# Nanobody replacements against a Capnocytophaga canimorsus RelE/ParE toxin

The starting design is a 125-residue nanobody that sits against a largely helical surface of its target, a RelE/ParE family toxin from a type II toxin-antitoxin system of Capnocytophaga canimorsus. All structures and binding outcomes here are computed, and none has experimental support.

Target: MSRLVVWTRIAENELYNSLDYWMKHNKSSVYSNKVFSSVQANLKLLIKNPYLGSPFRYAGVRRFTIMKRFSLYYYFDDDYLYIVHFWDNSRDLENF

Starting design: QVQLVESGGGSVQAGGSLRLSCAASGSVSSFFVMGWFRQAPGKEREGVAALPVRYGETYYANSVKGRFTVSLDNAKNTVYLQMNSLKPEDTALYYCAASTRLAGFESFRSVVDYWGQGTQVTVSA

A model of the two together, with the target as the first chain:
Amino acid sequence: MSRLVVWTRIAENELYNSLDYWMKHNKSSVYSNKVFSSVQANLKLLIKNPYLGSPFRYAGVRRFTIMKRFSLYYYFDDDYLYIVHFWDNSRDLENF
Amino acid sequence: QVQLVESGGGSVQAGGSLRLSCAASGSVSSFFVMGWFRQAPGKEREGVAALPVRYGETYYANSVKGRFTVSLDNAKNTVYLQMNSLKPEDTALYYCAASTRLAGFESFRSVVDYWGQGTQVTVSA
Repeated sequence: MSRLVVWTRIAENELYNSLDYWMKHNKSSVYSNKVFSSVQANLKLLIKNPYLGSPFRYAGVRRFTIMKRFSLYYYFDDDYLYIVHFWDNSRDLENF
Repeated sequence: QVQLVESGGGSVQAGGSLRLSCAASGSVSSFFVMGWFRQAPGKEREGVAALPVRYGETYYANSVKGRFTVSLDNAKNTVYLQMNSLKPEDTALYYCAASTRLAGFESFRSVVDYWGQGTQVTVSA
């Protein structure tokens, strides 16, 4: 049985702010839609195997990198995968 | 407060077509996802189609892929469901839905913020 994905408001905003940045930067939504599609495709993998991400600093939080550029931060239980942050590593490679 | 109003339901013979409309009372720009659900008698309400308002992919239930098309007219704040090659098993009450939250197609049901009243579609053999 696959888990359901739940985004925090923070993670939703981080994702959409990043997509809006790239849409404005590129003057096109093509890349932003590619990023969004890649996020959704990788979430389908993570709901089946949430251990694919690496452990991250906080207890229970895992990190999964998408397109070698963006990171999803999440934790999970039997029923849900909780997305708590989305980070664009290409714009800030330091800690969040 | 946004209201969703469906129209376009009715009765058709198998093989026929219908187009459902869902007019929002305000701007749809605050939604992340809009879509259509349906409920047949004695069954749970199920997702039919979901469409992103800004970024993402359009999704369809396997039972309607290739036959149904969801679309959005931002200028009219209206979502459409074009239903072709209708079958008796498509008979149901069809609901428009919208969410201010991100969700994949499978979890969209759980985050719907606004439901329409529903419009009946009846497909006779």

Numbering is sequential along each chain and follows no antibody scheme. In CDR2, R54 forms a salt bridge with target D20, while Y55 hydrogen-bonds to D20 and lies against target Y16, L19, M23, S32 and F36. In CDR3, T100 and R101 meet target R9, and L102 nestles among target W7, E12, Y16 and F36. CDR1 contributes F32, which rests on target E12 and Y16.

## G104L

As far as binding the target goes, G104L is predicted to be highly beneficial. G104 in CDR3 only grazes target Q40, whereas leucine reaches target V5, Q40, L43, K44 and I47. It probably fills a mostly nonpolar patch that glycine leaves uncovered. Elsewhere, binder Y55 gains contact with target S29, and binder E57 loses its hydrogen bond to target S37. This mutant becomes the best design so far.

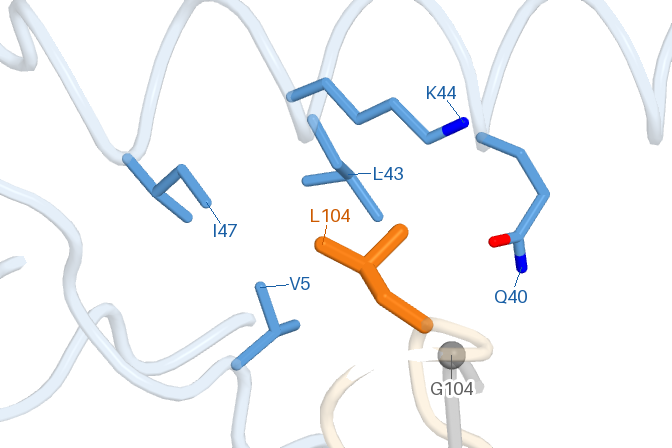
G104L beside target V5, Q40, L43, K44 and I47, with the old side chain in gray, the new one in orange and target residues in blue. In every panel, a dashed line is a polar contact in that particular model; the description keeps to bonds found in a majority of the models.

## L104R and F105W

Against the best design so far, L104R with F105W is predicted to give a much poorer binder. No reliable pose emerges. Arginine would bring a positive charge to the nonpolar patch, near target K44, and tryptophan adds bulk where F105 only brushes target Q40. Either could be responsible, and both are dropped.

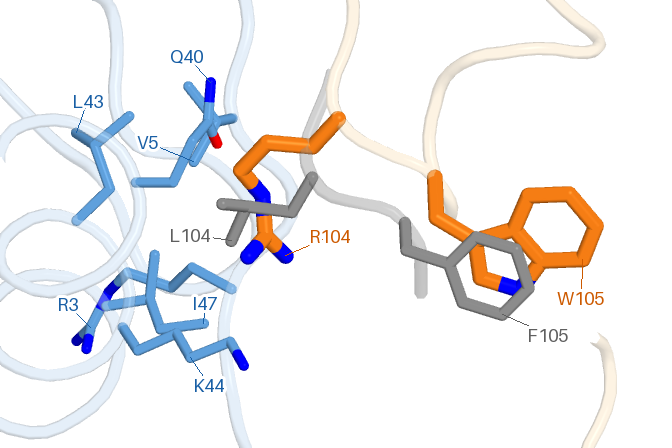
L104R and F105W with target R3, V5, Q40, L43, K44 and I47.

## G56S

The short version for G56S: likely much worse binding. Serine keeps this CDR2 position's backbone hydrogen bond to target N33 and adds another through its side chain. Binder E57 and F105 also gain hydrogen bonds, to target S37 and Q40. However, neighbouring Y55 loses packing against target D20, S29 and F36, which suggests that even a small side chain here unseats the tyrosine. Glycine stays.

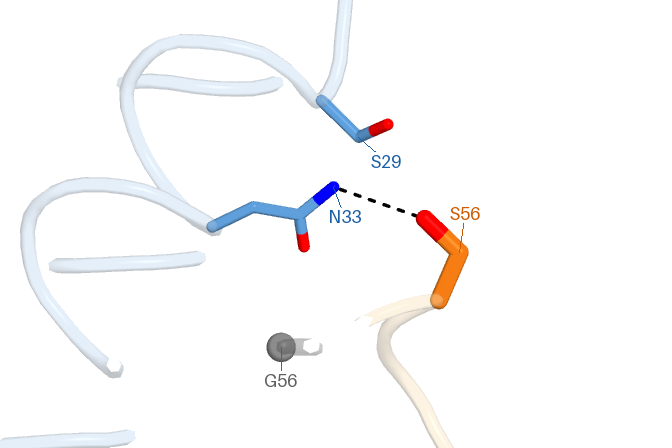
G56S near target S29 and N33, with the old binder laid onto the new pose.

## R54I and G56H

The binder bearing R54I and G56H is expected to engage the target far less tightly than the best design so far. Its placement is uncertain. Isoleucine cannot reproduce R54's salt bridge with target D20, and histidine may crowd the spot where G56 meets target N33. The two effects cannot be separated, and neither replacement is kept.

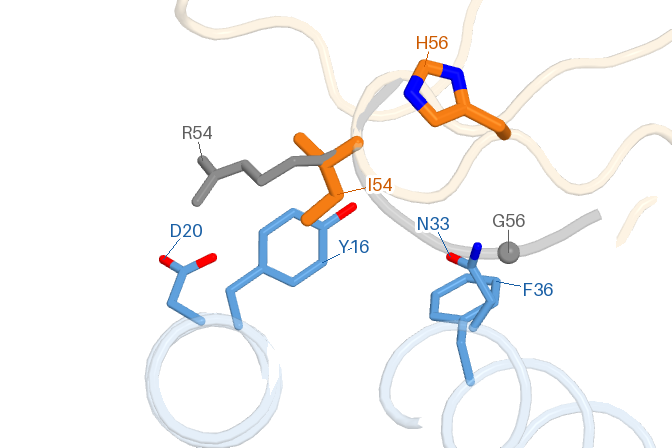
R54I and G56H laid onto the earlier design's pose, with target Y16, D20, N33 and F36.

## L102A

L102A likely makes the nanobody a far looser binder than the best design so far. The mutant has no dependable pose. Alanine could in principle keep the backbone hydrogen bond to target E12, but it is too short to span target W7, Y16 and F36 as leucine does. That nonpolar packing appears essential, and L102 stays.

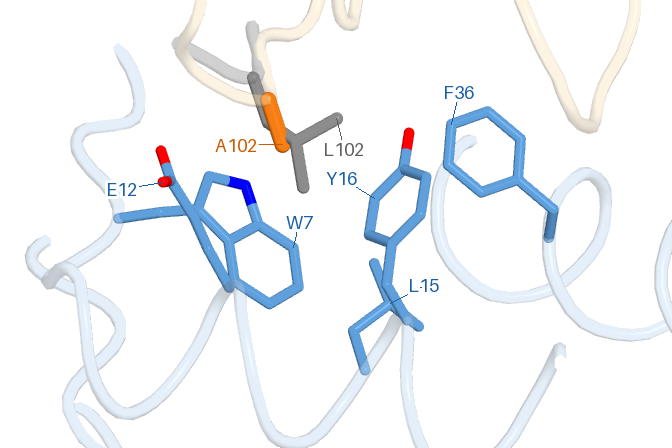
L102A among target W7, E12, L15, Y16 and F36.

## T100S

For binding, T100S is predicted to be neutral. Serine preserves the backbone hydrogen bond to target R9 but loses the one made by threonine's side chain, which therefore seems to matter little. With no advantage to the change, T100 is retained.

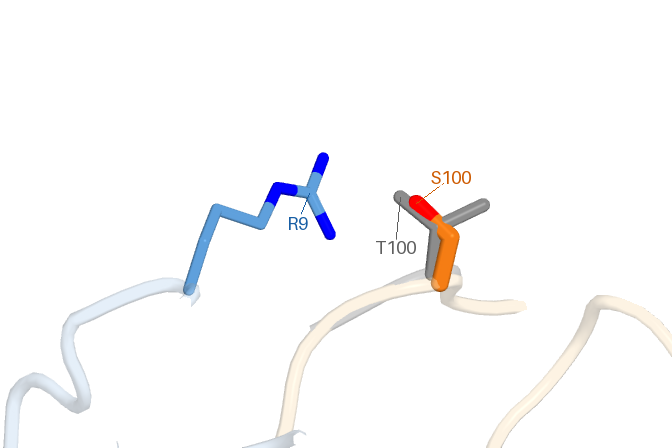
T100S next to target R9.

## G56M

Compared with the best design so far, G56M is predicted to leave a much poorer binder. It yields no trustworthy pose. Glycine lets the backbone approach target N33 closely and allows turns that other residues find difficult. Methionine, like serine, probably interferes with that arrangement, and it is set aside.

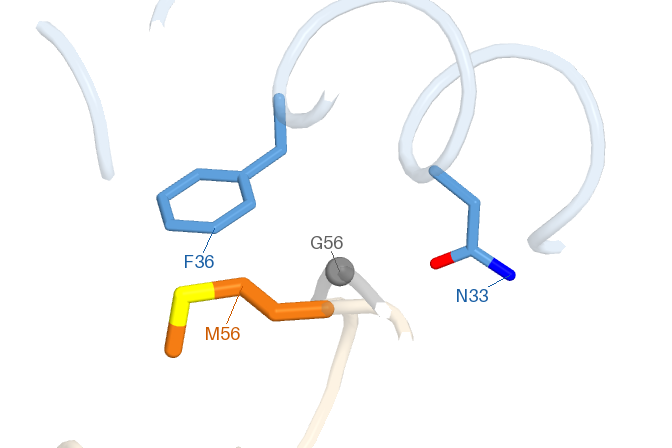
G56M beside target N33 and F36.

## P52I

In short, P52I likely means much worse binding. The mutant cannot be placed with confidence. P52 has no steady contact with the target in the best design so far, so lost contacts do not explain the result. Proline may instead hold CDR2 in the shape that presents R54 and Y55, and it stays.

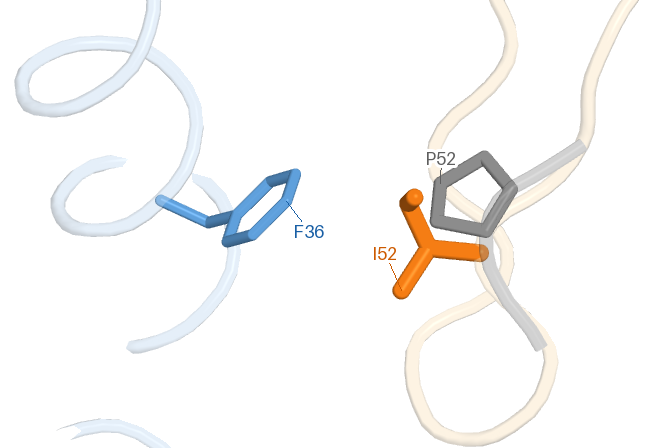
P52I near target F36.

## E57S

The binder bearing E57S is expected to engage the target about as tightly as the best design so far. Glutamate and serine both only skim target S37, so this CDR2 position seems to contribute little. Binder F105 gains a backbone hydrogen bond to target Q40 and binder E106 settles against target K44, while binder T100 loses its side-chain bond to target R9. The replacement is not carried forward.

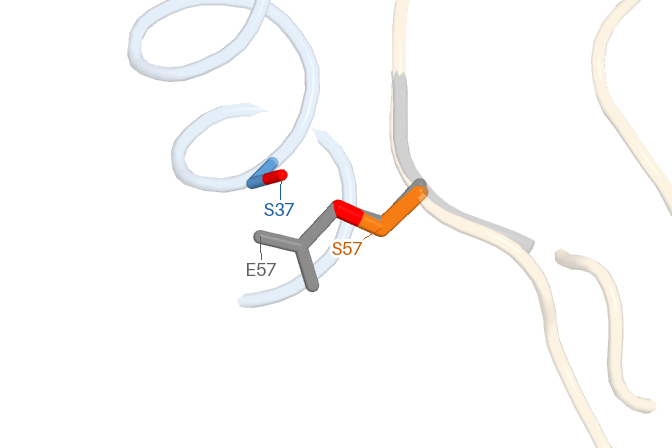
E57S next to target S37.

## E106R

Relative to the best design so far, E106R likely makes a far looser binder. No convincing pose results. E106 in CDR3 makes only slight contact with target K44, but its negative charge complements the lysine. Reversing that charge plausibly introduces repulsion, so glutamate is kept.

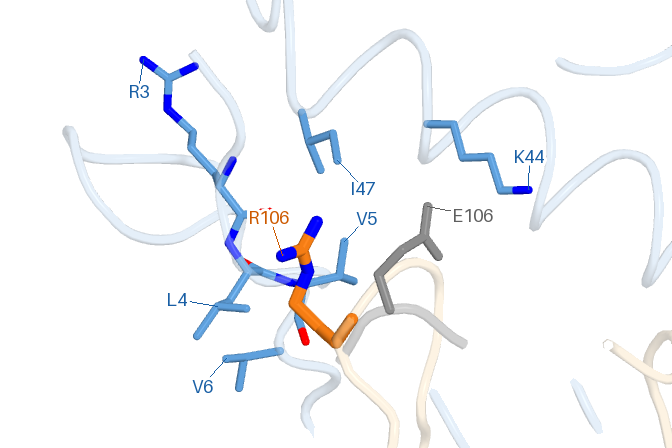
E106R laid onto the earlier design's pose, with target R3, L4, V5, V6, K44 and I47.

## A103L

Where binding is concerned, A103L is predicted to be highly detrimental. The mutant's pose is unresolved. A103 just touches target Q40 and lies between two well-packed binder leucines, L102 and L104. A larger side chain may have no room without displacing them, and alanine remains.

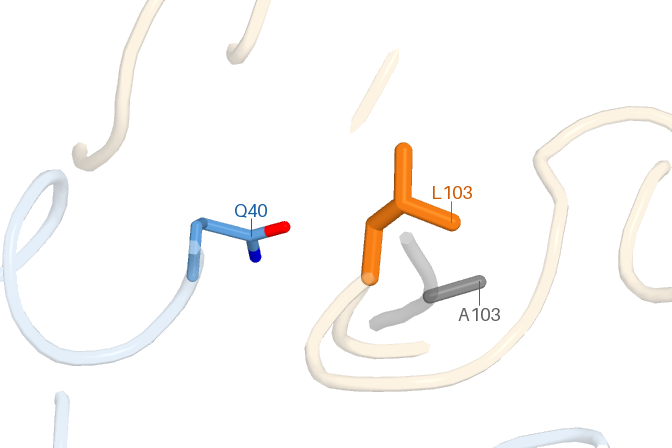
A103L laid onto the earlier design's pose, beside target Q40.

## F32K and S107D

Against the best design so far, F32K with S107D is predicted to give a better binder. K32 keeps phenylalanine's packing on target Y16, loses that on target E12, and sits near the like charge of target R9. D107 rests against target L4, which serine hardly reaches in the preceding design. Binder T100 loses its side-chain hydrogen bond to target R9. These contacts offer no clear explanation, and neither replacement can take the credit alone. Both join G104L in the best design so far.

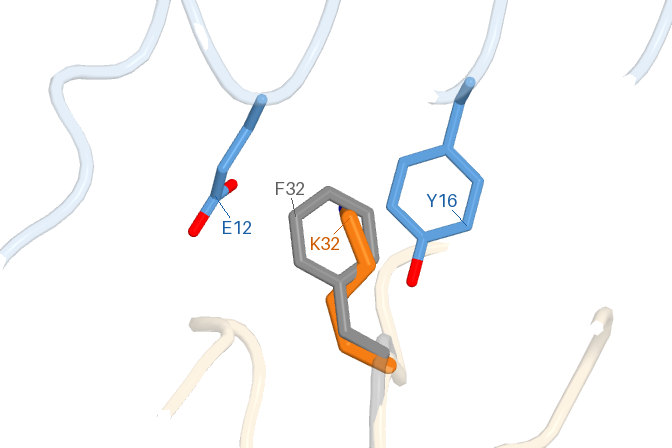
F32K with target E12 and Y16.

## V111T

The short version for V111T: likely worse binding. Neither side chain makes steady contact with the target, so any effect is probably indirect, perhaps a shift in CDR3 when a methyl group becomes a hydroxyl. Binder Y55 gains a hydrogen bond to the backbone of target L19, but binder P52 and R101 lose packing on target F36 and R9, respectively. Valine stays.

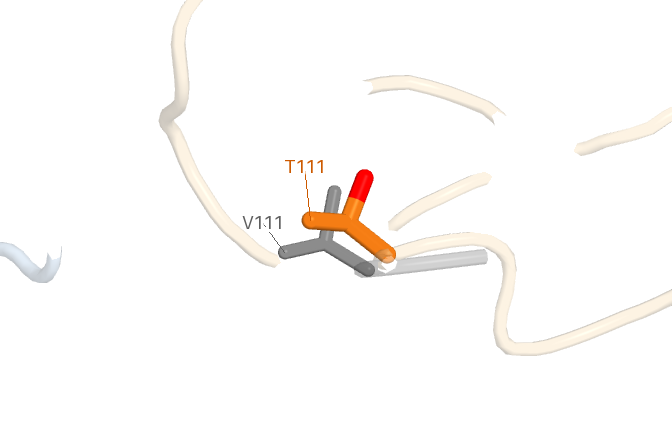
V111T, with no target residue close enough to be drawn.

## R101N

The binder bearing R101N is expected to engage the target less tightly than the best design so far. Arginine hydrogen-bonds to the backbone of target W7, lies along target R9 and forms a salt bridge with target E12. The shorter, neutral asparagine only grazes E12, and binder F105 also loses packing on target F36 and Q40. Arginine's contacts apparently outweigh any repulsion from R9, so it is retained.

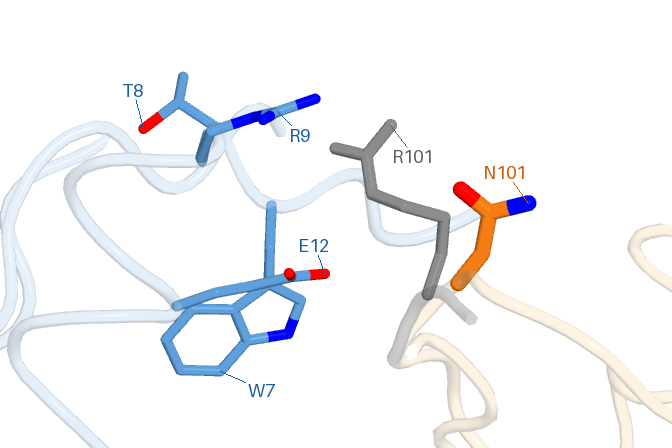
R101N with target W7, T8, R9 and E12.

## Y55L

Y55L likely makes the nanobody a far looser binder than the best design so far. Leucine still touches target L19, M23 and F36, but gives up target Y16, S29 and S32 and all contact with target D20, including the hydrogen bond. Binder L104 also loses target I47. New contacts from binder K32 to target Y16, and from binder E57 to target N33 and S37, do not appear to compensate. Nonpolar character alone seems insufficient, and tyrosine stays.

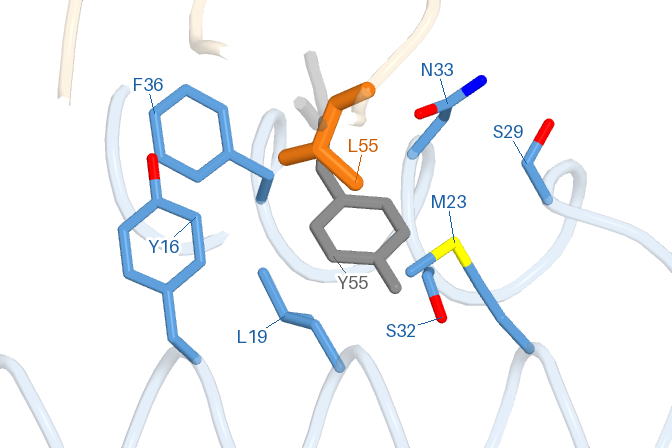
Y55L among target Y16, L19, M23, S29, S32, N33 and F36.

## Y55H

As for binding the target, Y55H is predicted to be highly detrimental. Histidine hydrogen-bonds to both the side chain and backbone of target D20 and packs against target L19, D20 and M23. It no longer reaches target Y16, S29, S32 or F36, while binder R101 moves off target R9 and binder L104 off target I47. Together with leucine, this suggests that the site needs tyrosine's full reach. The replacement is dropped.

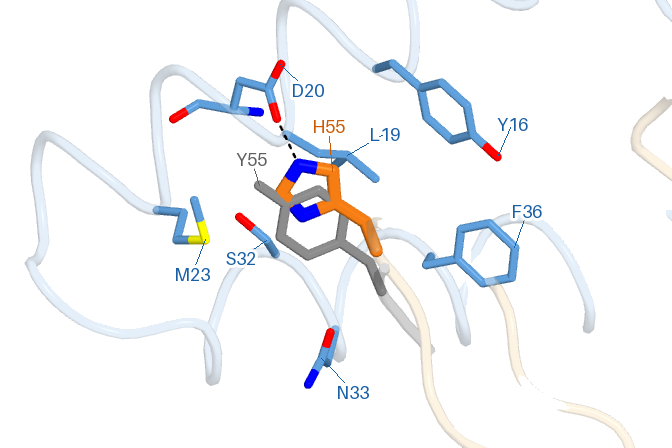
Y55H among target Y16, L19, D20, M23, S32, N33 and F36.

## F105L

Measured against the best design so far, F105L is predicted to give a much better binder. Phenylalanine at this stage lies against target F36 and Q40. Leucine gives up F36, keeps Q40 and adds a backbone hydrogen bond to it. Binder K32, E106 and S110 gain packing on target E12, K44 and L4, respectively, although binder Y55 loses target F36. The smaller side chain may let CDR3 settle more closely, and it is carried forward.

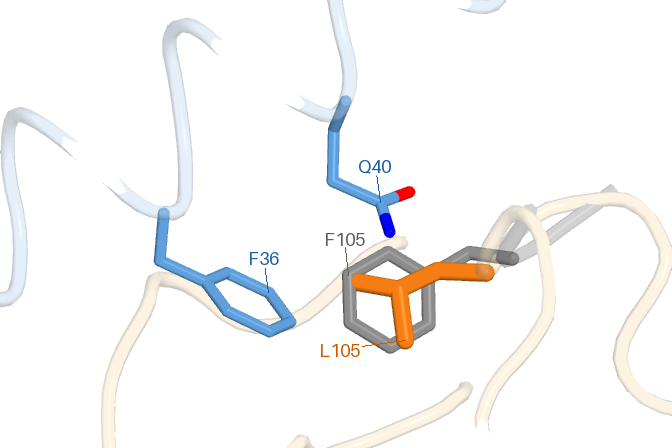
F105L beside target F36 and Q40.

## The resulting design

The best design overall carries F32K, G104L, F105L and S107D. Its interface is modelled with confidence, and it is predicted to bind far better than the starting design.

Final design: QVQLVESGGGSVQAGGSLRLSCAASGSVSSFKVMGWFRQAPGKEREGVAALPVRYGETYYANSVKGRFTVSLDNAKNTVYLQMNSLKPEDTALYYCAASTRLALLEDFRSVVDYWGQGTQVTVSA

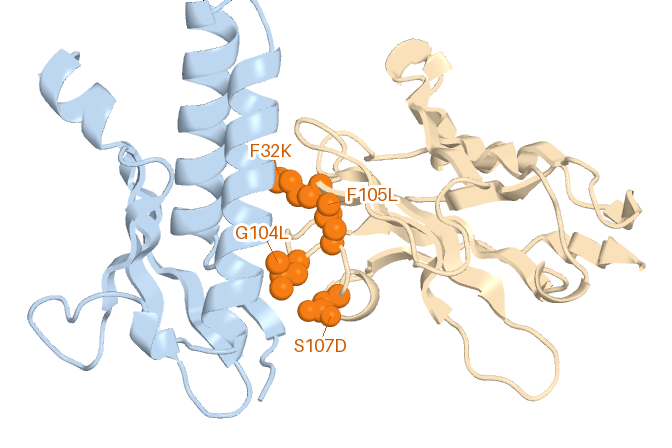
The whole final complex, with the target in pale blue, the binder in pale orange and the side chains that differ from the start as orange spheres.

## What this target wants from a binder

The predictions favor nonpolar packing from CDR3, with L102 among target W7, Y16 and F36, and L104 on the patch around target V5, L43 and I47. They prefer a small residue at binder position 103 and leucine over phenylalanine at 105, both with backbone hydrogen bonds to target Q40 in the final model. Arginine suits position 101, where it reaches the backbone of target W7, and glutamate suits 106, where it finally forms a salt bridge with target K44. K32 and D107 are supported only as a pair.

In CDR2, the predictions favor tyrosine at 55 for its broad packing and its hydrogen bond to target D20, supported by P52 and G56. R54 also pairs with D20, though it is never replaced alone. Binder positions 57 and 100 tolerate serine without a predicted gain.

The changes to avoid, on these predictions, are shrinking binder L102, R101 or Y55, enlarging G56 or A103, and placing a positive charge at 106. Replacing P52 or V111 is also risky, despite their limited contact with the target. Extra hydrogen bonds do not appear to make up for lost packing around Y55.